# A nanobody against a Bosea winged helix-turn-helix protein

The target was a winged helix-turn-helix domain-containing protein from an unclassified Bosea, possibly a single domain of it.

Target sequence: MALTVENASFDPISRMMSVNGDHVPLSRAEGIVIERFMRSLGRVVTKEQLAESIYSFNEEYTENAVEVHVHRVRRKLESSGARPSIRTVRGLGYIMVAESTS

Starting nanobody, numbered sequentially along the chain: QVQLVESGGGLVQAGGSLRLSCAASRSISSIYIGGWYRQAPGKQRELVADITRSGDTVYADSVKGRFTIARDNAKNTAYLQMNSLKPEDTAVYYCNADDTRRGGAELWGQGTQVTVSS

This is the structural model for those sequences.
């Protein structure tokens, strides 16, 4: 069952993303981040929640590494022409919104 | 096809500054150059700085306050201003871009050496 937000879709089984029907290559971490935001559309996702999705129970991570993964996803959404975007909610985390401000 | 060309690397004394630049070998609007990474010997490649089309930036904690990423959109060129350089900044610096014609597939430059002497 594919997750769809506007012109972007993600298939949780195949781990494949498309924008306007065109494949968008993702790393493993980028796919996890995209899926988490699409499932939480319009709700704040904290850095801790993202880390829980990306890293296993006993993996070490830094907050900076989470920020880098989110930034990488932002750039891919922009570069692929996706209408959904990820915004920072200062002091709380991030939120995917269905349309950009344009 | 299109290659990313880094420039501005070199040898500099600690406390000094360098400005890296990265441009595509051909002027093609589908190539978005927005990121800088580095790799020191024996270490994994790490993000240094990246900027999105919308202007959001991220920096590695180790460079915050010293390095600044900027873009010249008219020239499709990304810059990394590196101030207050330290010996631990010694690495090969790579620029990173996306190709919007290929679904945002990544492109990497060949790298430019930055060496900071104490």
């Amino acid at each position: 069952m594919a997750l769809t937000v506007e012109n972007a879709s993600f298939d949780p089984i195949s781990r494949m993303m498309s924008v306007n029907g065109d494949h968008v290559p993702l790393s493993r971490a980028e796919g996890i981040v995209i899926e988490r935001f699409m499932r939480s559309l319009g709700r704040v996702v904290t850095k801790e929640q993202l880390a829980e999705s990306i890293y296993s129970f006993n993996e070490e991570y830094t907050e900076n590494a989470v920020e880098v993964h989110v930034h990488r996803v932002r750039r891919k959404l922009e570069s692929s022409g996706a209408r959904p975007s990820i915004r920072t909610v200062r002091g709380l985390g991030y939120i995917m919104v269905a349309e950009s401000t344009s | 096809q299109v290659q990313l060309v880094e420039s501005g690397g070199g040898l500099v004394q600690a406390g000094g500054s360098l400005r890296l630049s990265c441009a595509a070998s051909r002027s093609i609007s589908s190539i978005y150059i927005g990121g800088w990474y580095r790799q020191a010997p024996g270490k994994q490649r790490e993000l240094v700085a990246d900027i999105t089309r919308s202007g959001d930036t991220v920096y590695a904690d180790s460079v915050k306050g010293r390095f600044t990423i900027a873009r010249d959109n008219a020239k499709n060129t990304a810059y990394l201003q590196m101030n207050s350089l330290k010996p631990e900044d010694t690495a090969v610096y790579y620029c990173n871009a996306d190709d919007t014609r290929r679904g945002g597939a990544e492109l990497w430059g060949q790298g430019t050496q930055v060496t900071v002497s104490s």

All structures here were predicted, and every verdict on binding was computed from them rather than measured.

## Around CDR1 and CDR2

Step 1 combined G to P at position 35 with I to T at position 51. Compared with the parent, the best design so far, its predicted binding was judged far worse. Binder G35 had grazed target R75, and I51 had grazed target H71 and R75, but the variant could not be placed reliably. Proline may have distorted the backbone, although the two mutations were not separated.

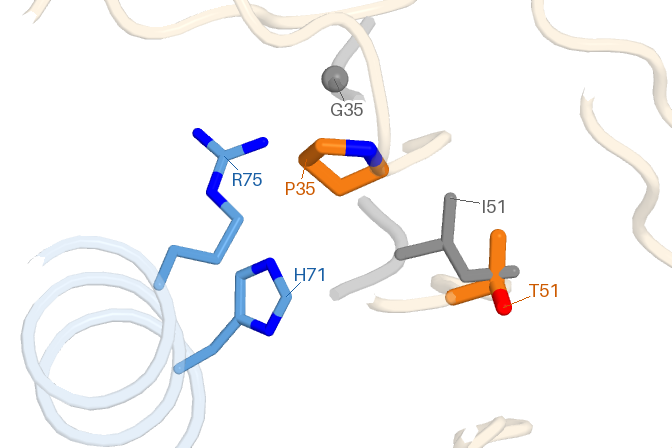
G to P at 35 and I to T at 51 beside target H71 and R75, with old side chains gray, new ones orange and target residues blue. Throughout, dashed lines are the polar contacts of just the one model drawn; the text follows the consensus of the predictions, so the two can differ.

Step 2, T to Q at position 52, gave a large loss in predicted binding. The threonine had rested against target H71, R75 and E78, whereas glutamine yielded no dependable complex. A longer side chain probably did not fit among these close neighbors.

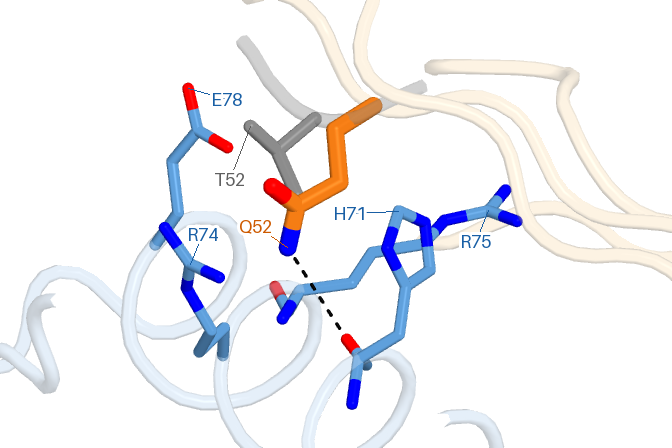
T to Q at 52, with target H71, R74, R75 and E78.

## The base of CDR3 and the end of CDR2

In step 3, D to E at position 98 seemed to hurt modelled binding badly. The aspartate had formed a salt bridge with target R75 while hydrogen bonding to and lying against target S79. Glutamate kept the charge but left the pose uncertain, suggesting that its extra length was the difficulty.

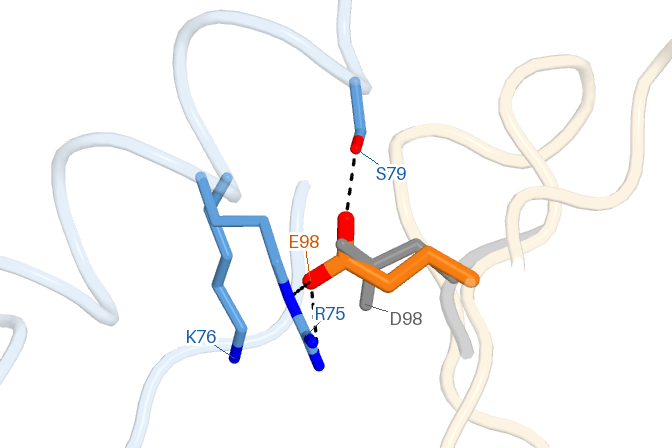
D to E at 98, with target R75, K76 and S79.

Step 4 introduced N to V at position 96, and binding was predicted to be far worse. The asparagine had hydrogen bonded to target R75, and no convincing complex emerged with valine. Its branched hydrocarbon side chain cannot accept that bond, a plausible cause of the loss.

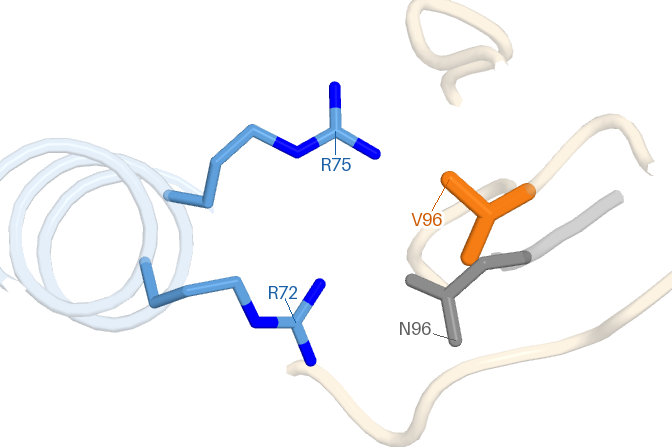
N to V at 96, with target R72 and R75.

Step 5 paired Y to F at position 59 with A to Y at position 105, for a gain in predicted binding. Residue 59 kept its backbone hydrogen bond to target N64, which needs no side-chain hydroxyl, and neither residue at 105 contacted the target consistently. Elsewhere, binder E106 gained a salt bridge to target R75, while binder D56 approached the like charge of target E78. Any benefit was probably indirect and could not be assigned to either mutation. This variant became the parent.

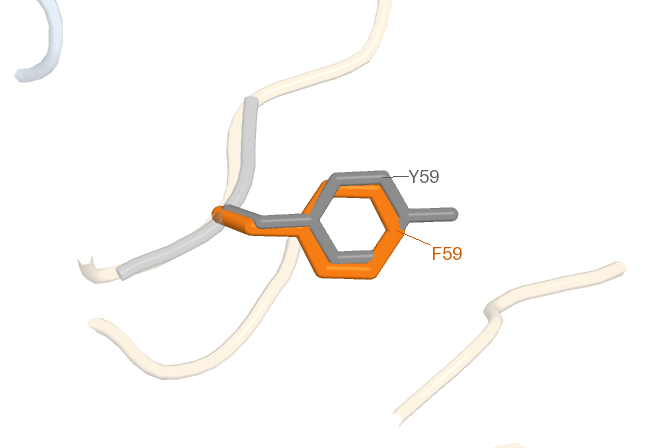
Y to F at 59, with no target residue near enough to be drawn.

In step 6, N to D at position 96 and D to Q at position 98 together appeared very harmful to predicted binding. Both original residues had engaged target R75, with D98 also bonding to S79, and the variant had no reliable pose. Moving the negative charge to 96 evidently did not preserve the arrangement. Glutamine may also have been too long at 98, as glutamate seemed to be.

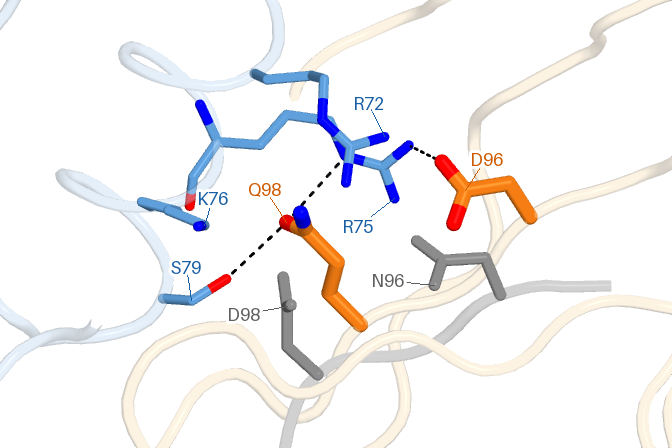
N to D at 96 and D to Q at 98, with target R72, R75, K76 and S79.

Step 7 tested V to L at position 58, and its modelled binding was judged worse. Leucine lay against target E67, V68 and H71, just as valine had. However, salt bridges from binder K64 to target E67 and from binder E106 to target R75 disappeared. The larger side chain may have shifted the binder slightly.

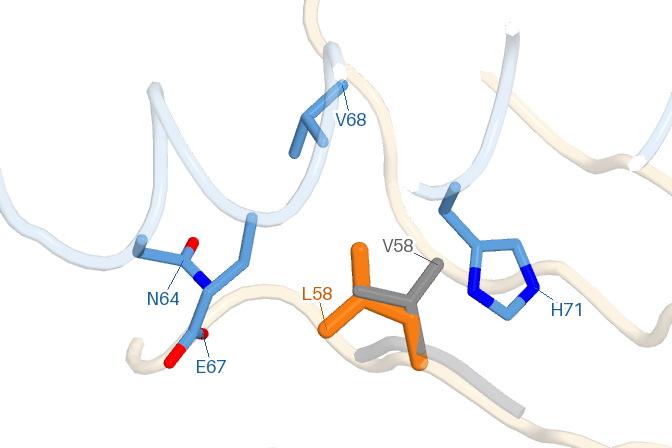
V to L at 58, with target N64, E67, V68 and H71.

## CDR1 at position 34 and the CDR3 loop

Step 8, G to I at position 34, produced a steep fall in predicted binding. Glycine had only brushed target R75, yet with isoleucine the complex could not be modelled reliably. The absence of a side chain here may have left room for that arginine.

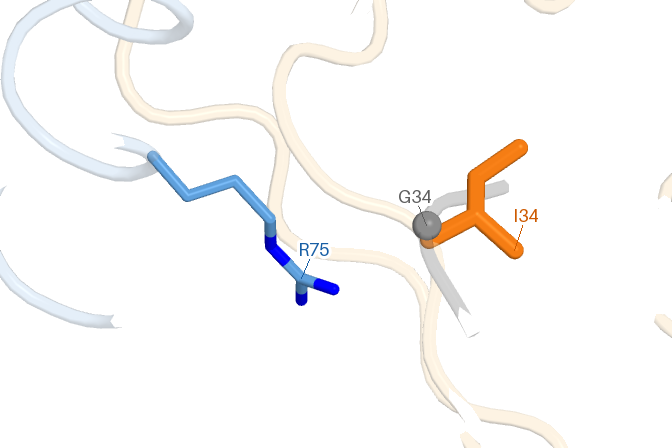
G to I at 34, overlaid on the parent's pose, with target R75.

In step 9, G to W at position 34 seemed to damage expected binding severely. The glycine's light touch on target R75 gave way to an uncertain pose. Tryptophan can stack against arginine, but there was probably no space for its rings.

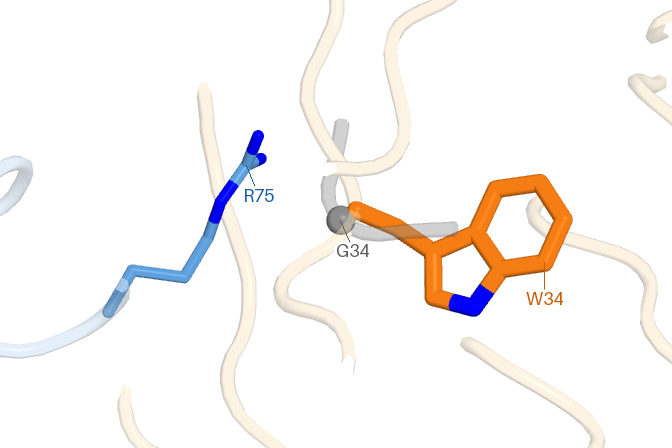
G to W at 34, overlaid on the parent's pose, with target R75.

Step 10 combined G to F at position 34 with G to R at position 104, and predicted binding was rated far worse. The glycines had grazed target R75 and S79, respectively. The variant docked differently, with F34 making no consistent contact and R104 just reaching target S27 and R28. Crowding at 34 could have displaced the binder, though R104 may have contributed.

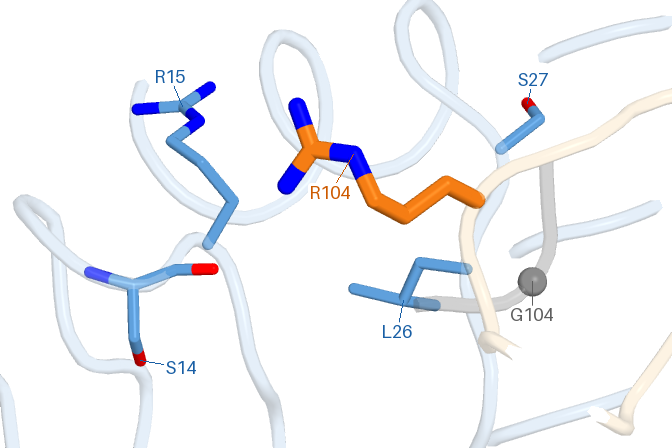
G to R at 104, with the parent overlaid on the new pose, beside target S14, R15, L26 and S27.

Step 11, T to H at position 100, brought a loss in computed binding. Histidine rested on target S79 as threonine had, while the salt bridge from binder E106 to target R75 was lost. The bulkier ring may have nudged the loop, but the local contacts offered no clear explanation.

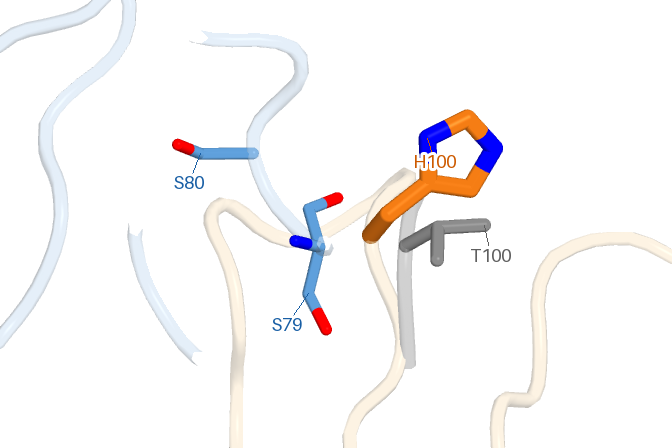
T to H at 100, with target S79 and S80.

In step 12, G to R at position 34 with N to H at position 96 looked strongly detrimental to predicted binding. G34 had skirted target R75 and N96 had hydrogen bonded to it, but no trustworthy pose remained. Both replacements added bulk, and arginine could also have repelled R75. Their separate effects were unknown.

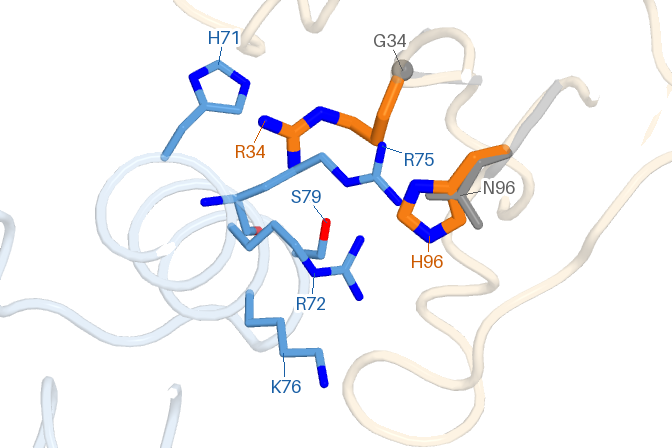
G to R at 34 and N to H at 96, overlaid on the parent's pose, with target H71, R72, R75, K76 and S79.

Step 13 made D to S at position 98, and binding was predicted to be better. Serine gave up aspartate's salt bridge to target R75 and its packing on S79, but hydrogen bonded to both residues. Given the results with glutamate and glutamine, a short polar group apparently mattered more than charge. Binder D56 also ceased to crowd the like-charged target E78. The bridge from binder E106 to target R75 vanished again, so its loss alone was unlikely to explain steps 7 and 11. The serine variant became the parent.

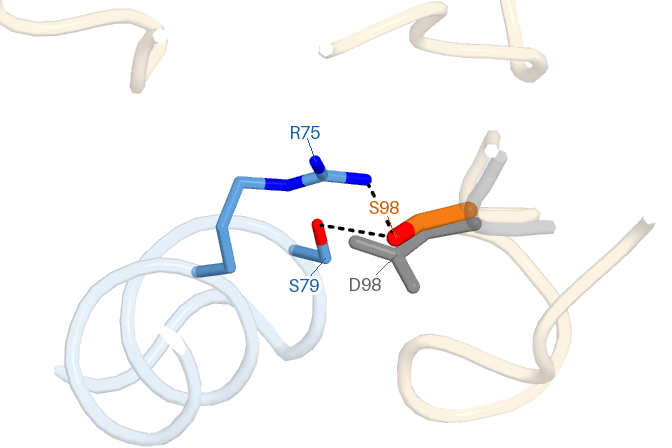
D to S at 98, with target R75 and S79.

Step 14, G to L at position 103, resulted in a large drop in predicted binding. Glycine had lightly touched target H23, V24, P25 and S80, whereas leucine packed against V24 and S80. The added packing did not pay off, perhaps because the loop needed glycine's flexibility, or because binder D61 now sat near the like charge of target E67.

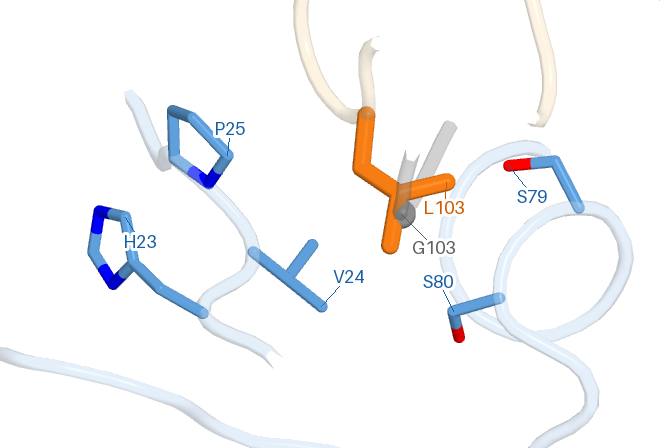
G to L at 103, with target H23, V24, P25, S79 and S80.

## The CDR2 loop and its surroundings

In step 15, I to S at position 51 seemed to help predicted binding. Both residues made only glancing contact with target H71 and R75, and the differences lay elsewhere. Binder Y37 now packed on target R72, T52 traded target H71 for R74, and G104 formed a backbone-to-backbone hydrogen bond with target S79. Binder V58 and K64 lost their contacts with target E67. The smaller residue may have let the binder settle differently, which also made G to P the likelier problem in step 1, although threonine was never tested alone. This design became the parent.

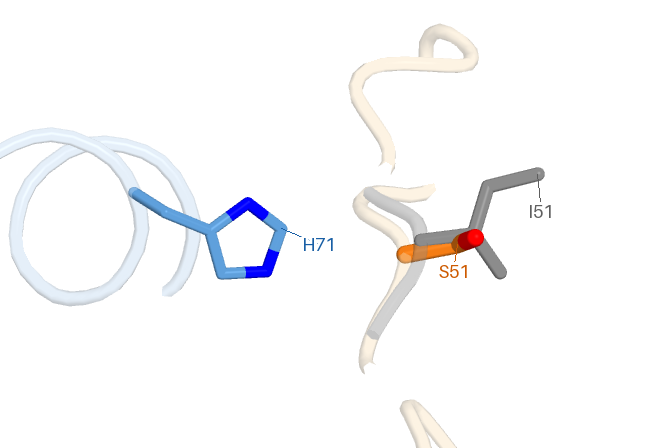
I to S at 51, with target H71.

Step 16 joined T to W at position 52 with R to Y at position 53, and modelled binding was judged far worse. T52 had nestled against target R74, R75 and E78, and the backbone of R53 had hydrogen bonded to E78. The variant had no credible pose. As in step 2, enlarging residue 52 probably caused crowding, but the tyrosine's role was unresolved.

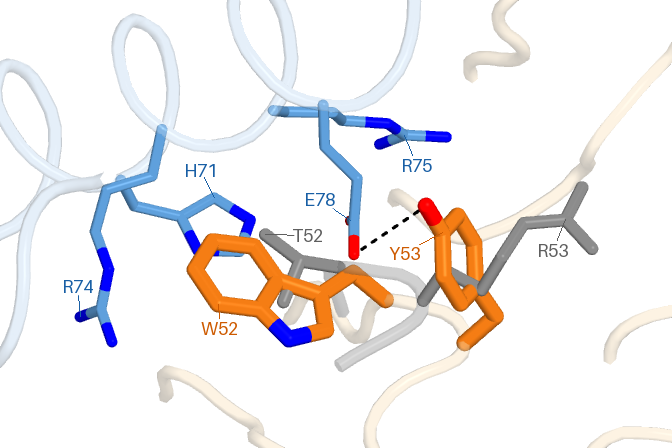
T to W at 52 and R to Y at 53, with target H71, R74, R75 and E78.

Step 17 combined G to F at position 34 with S to T at position 54, giving a heavy loss in predicted binding. G34 had bordered target R75, and S54 had bonded to target E78 through both backbone and side chain. The variant could not be positioned with confidence. Since every substitution at 34 had fared badly, this said little about threonine at 54.

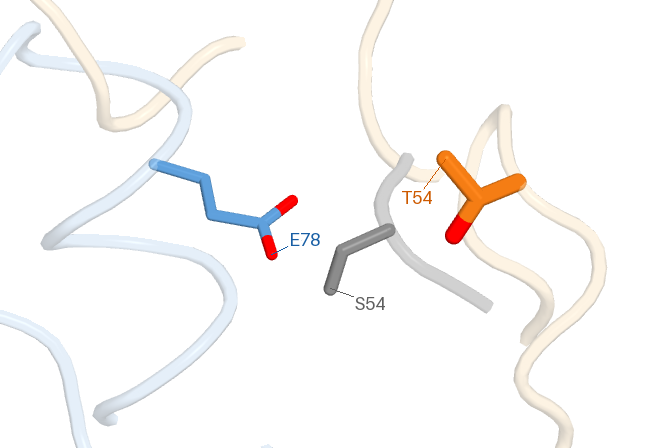
S to T at 54, overlaid on the parent's pose, with target E78.

## The whole interface

The best design came from step 15 and carried I to S at 51, Y to F at 59, D to S at 98 and A to Y at 105. Its interface was modelled with confidence, and its predicted binding was far better than that of the starting nanobody.

Final sequence: QVQLVESGGGLVQAGGSLRLSCAASRSISSIYIGGWYRQAPGKQRELVADSTRSGDTVFADSVKGRFTIARDNAKNTAYLQMNSLKPEDTAVYYCNASDTRRGGYELWGQGTQVTVSS

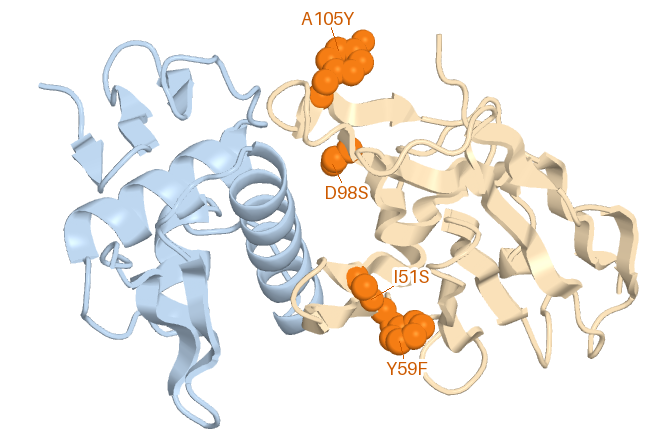
The final complex, with the target pale blue, the binder pale orange and the side chains that differ from the start as orange spheres.

The predictions favored compact polar groups along the target's helical surface from N64 to S80. Target R75 was central, forming a salt bridge with binder D50 and hydrogen bonds with N96 and S98. Binder Y37 and E106 engaged target R72, D56 paired with target R74, and the R53 backbone and S54 bonded to target E78. Binder L47 and V58 provided hydrophobic packing on target V68 and H71, while the backbone at 59 and 61 held target N64, and S98 and G104 held target S79. Several of these positions were never varied, so their roles rested on the modelled contacts alone.

Among the residues tested, the predictions preferred glycine at binder positions 34 and 103, serine at 51 and 98, threonine at 52 and 100, valine at 58 and asparagine at 96. They disfavored added bulk around target R75, longer side chains at 52 and 98, and a nonpolar residue at 96, even where extra packing or a conserved charge might have looked attractive.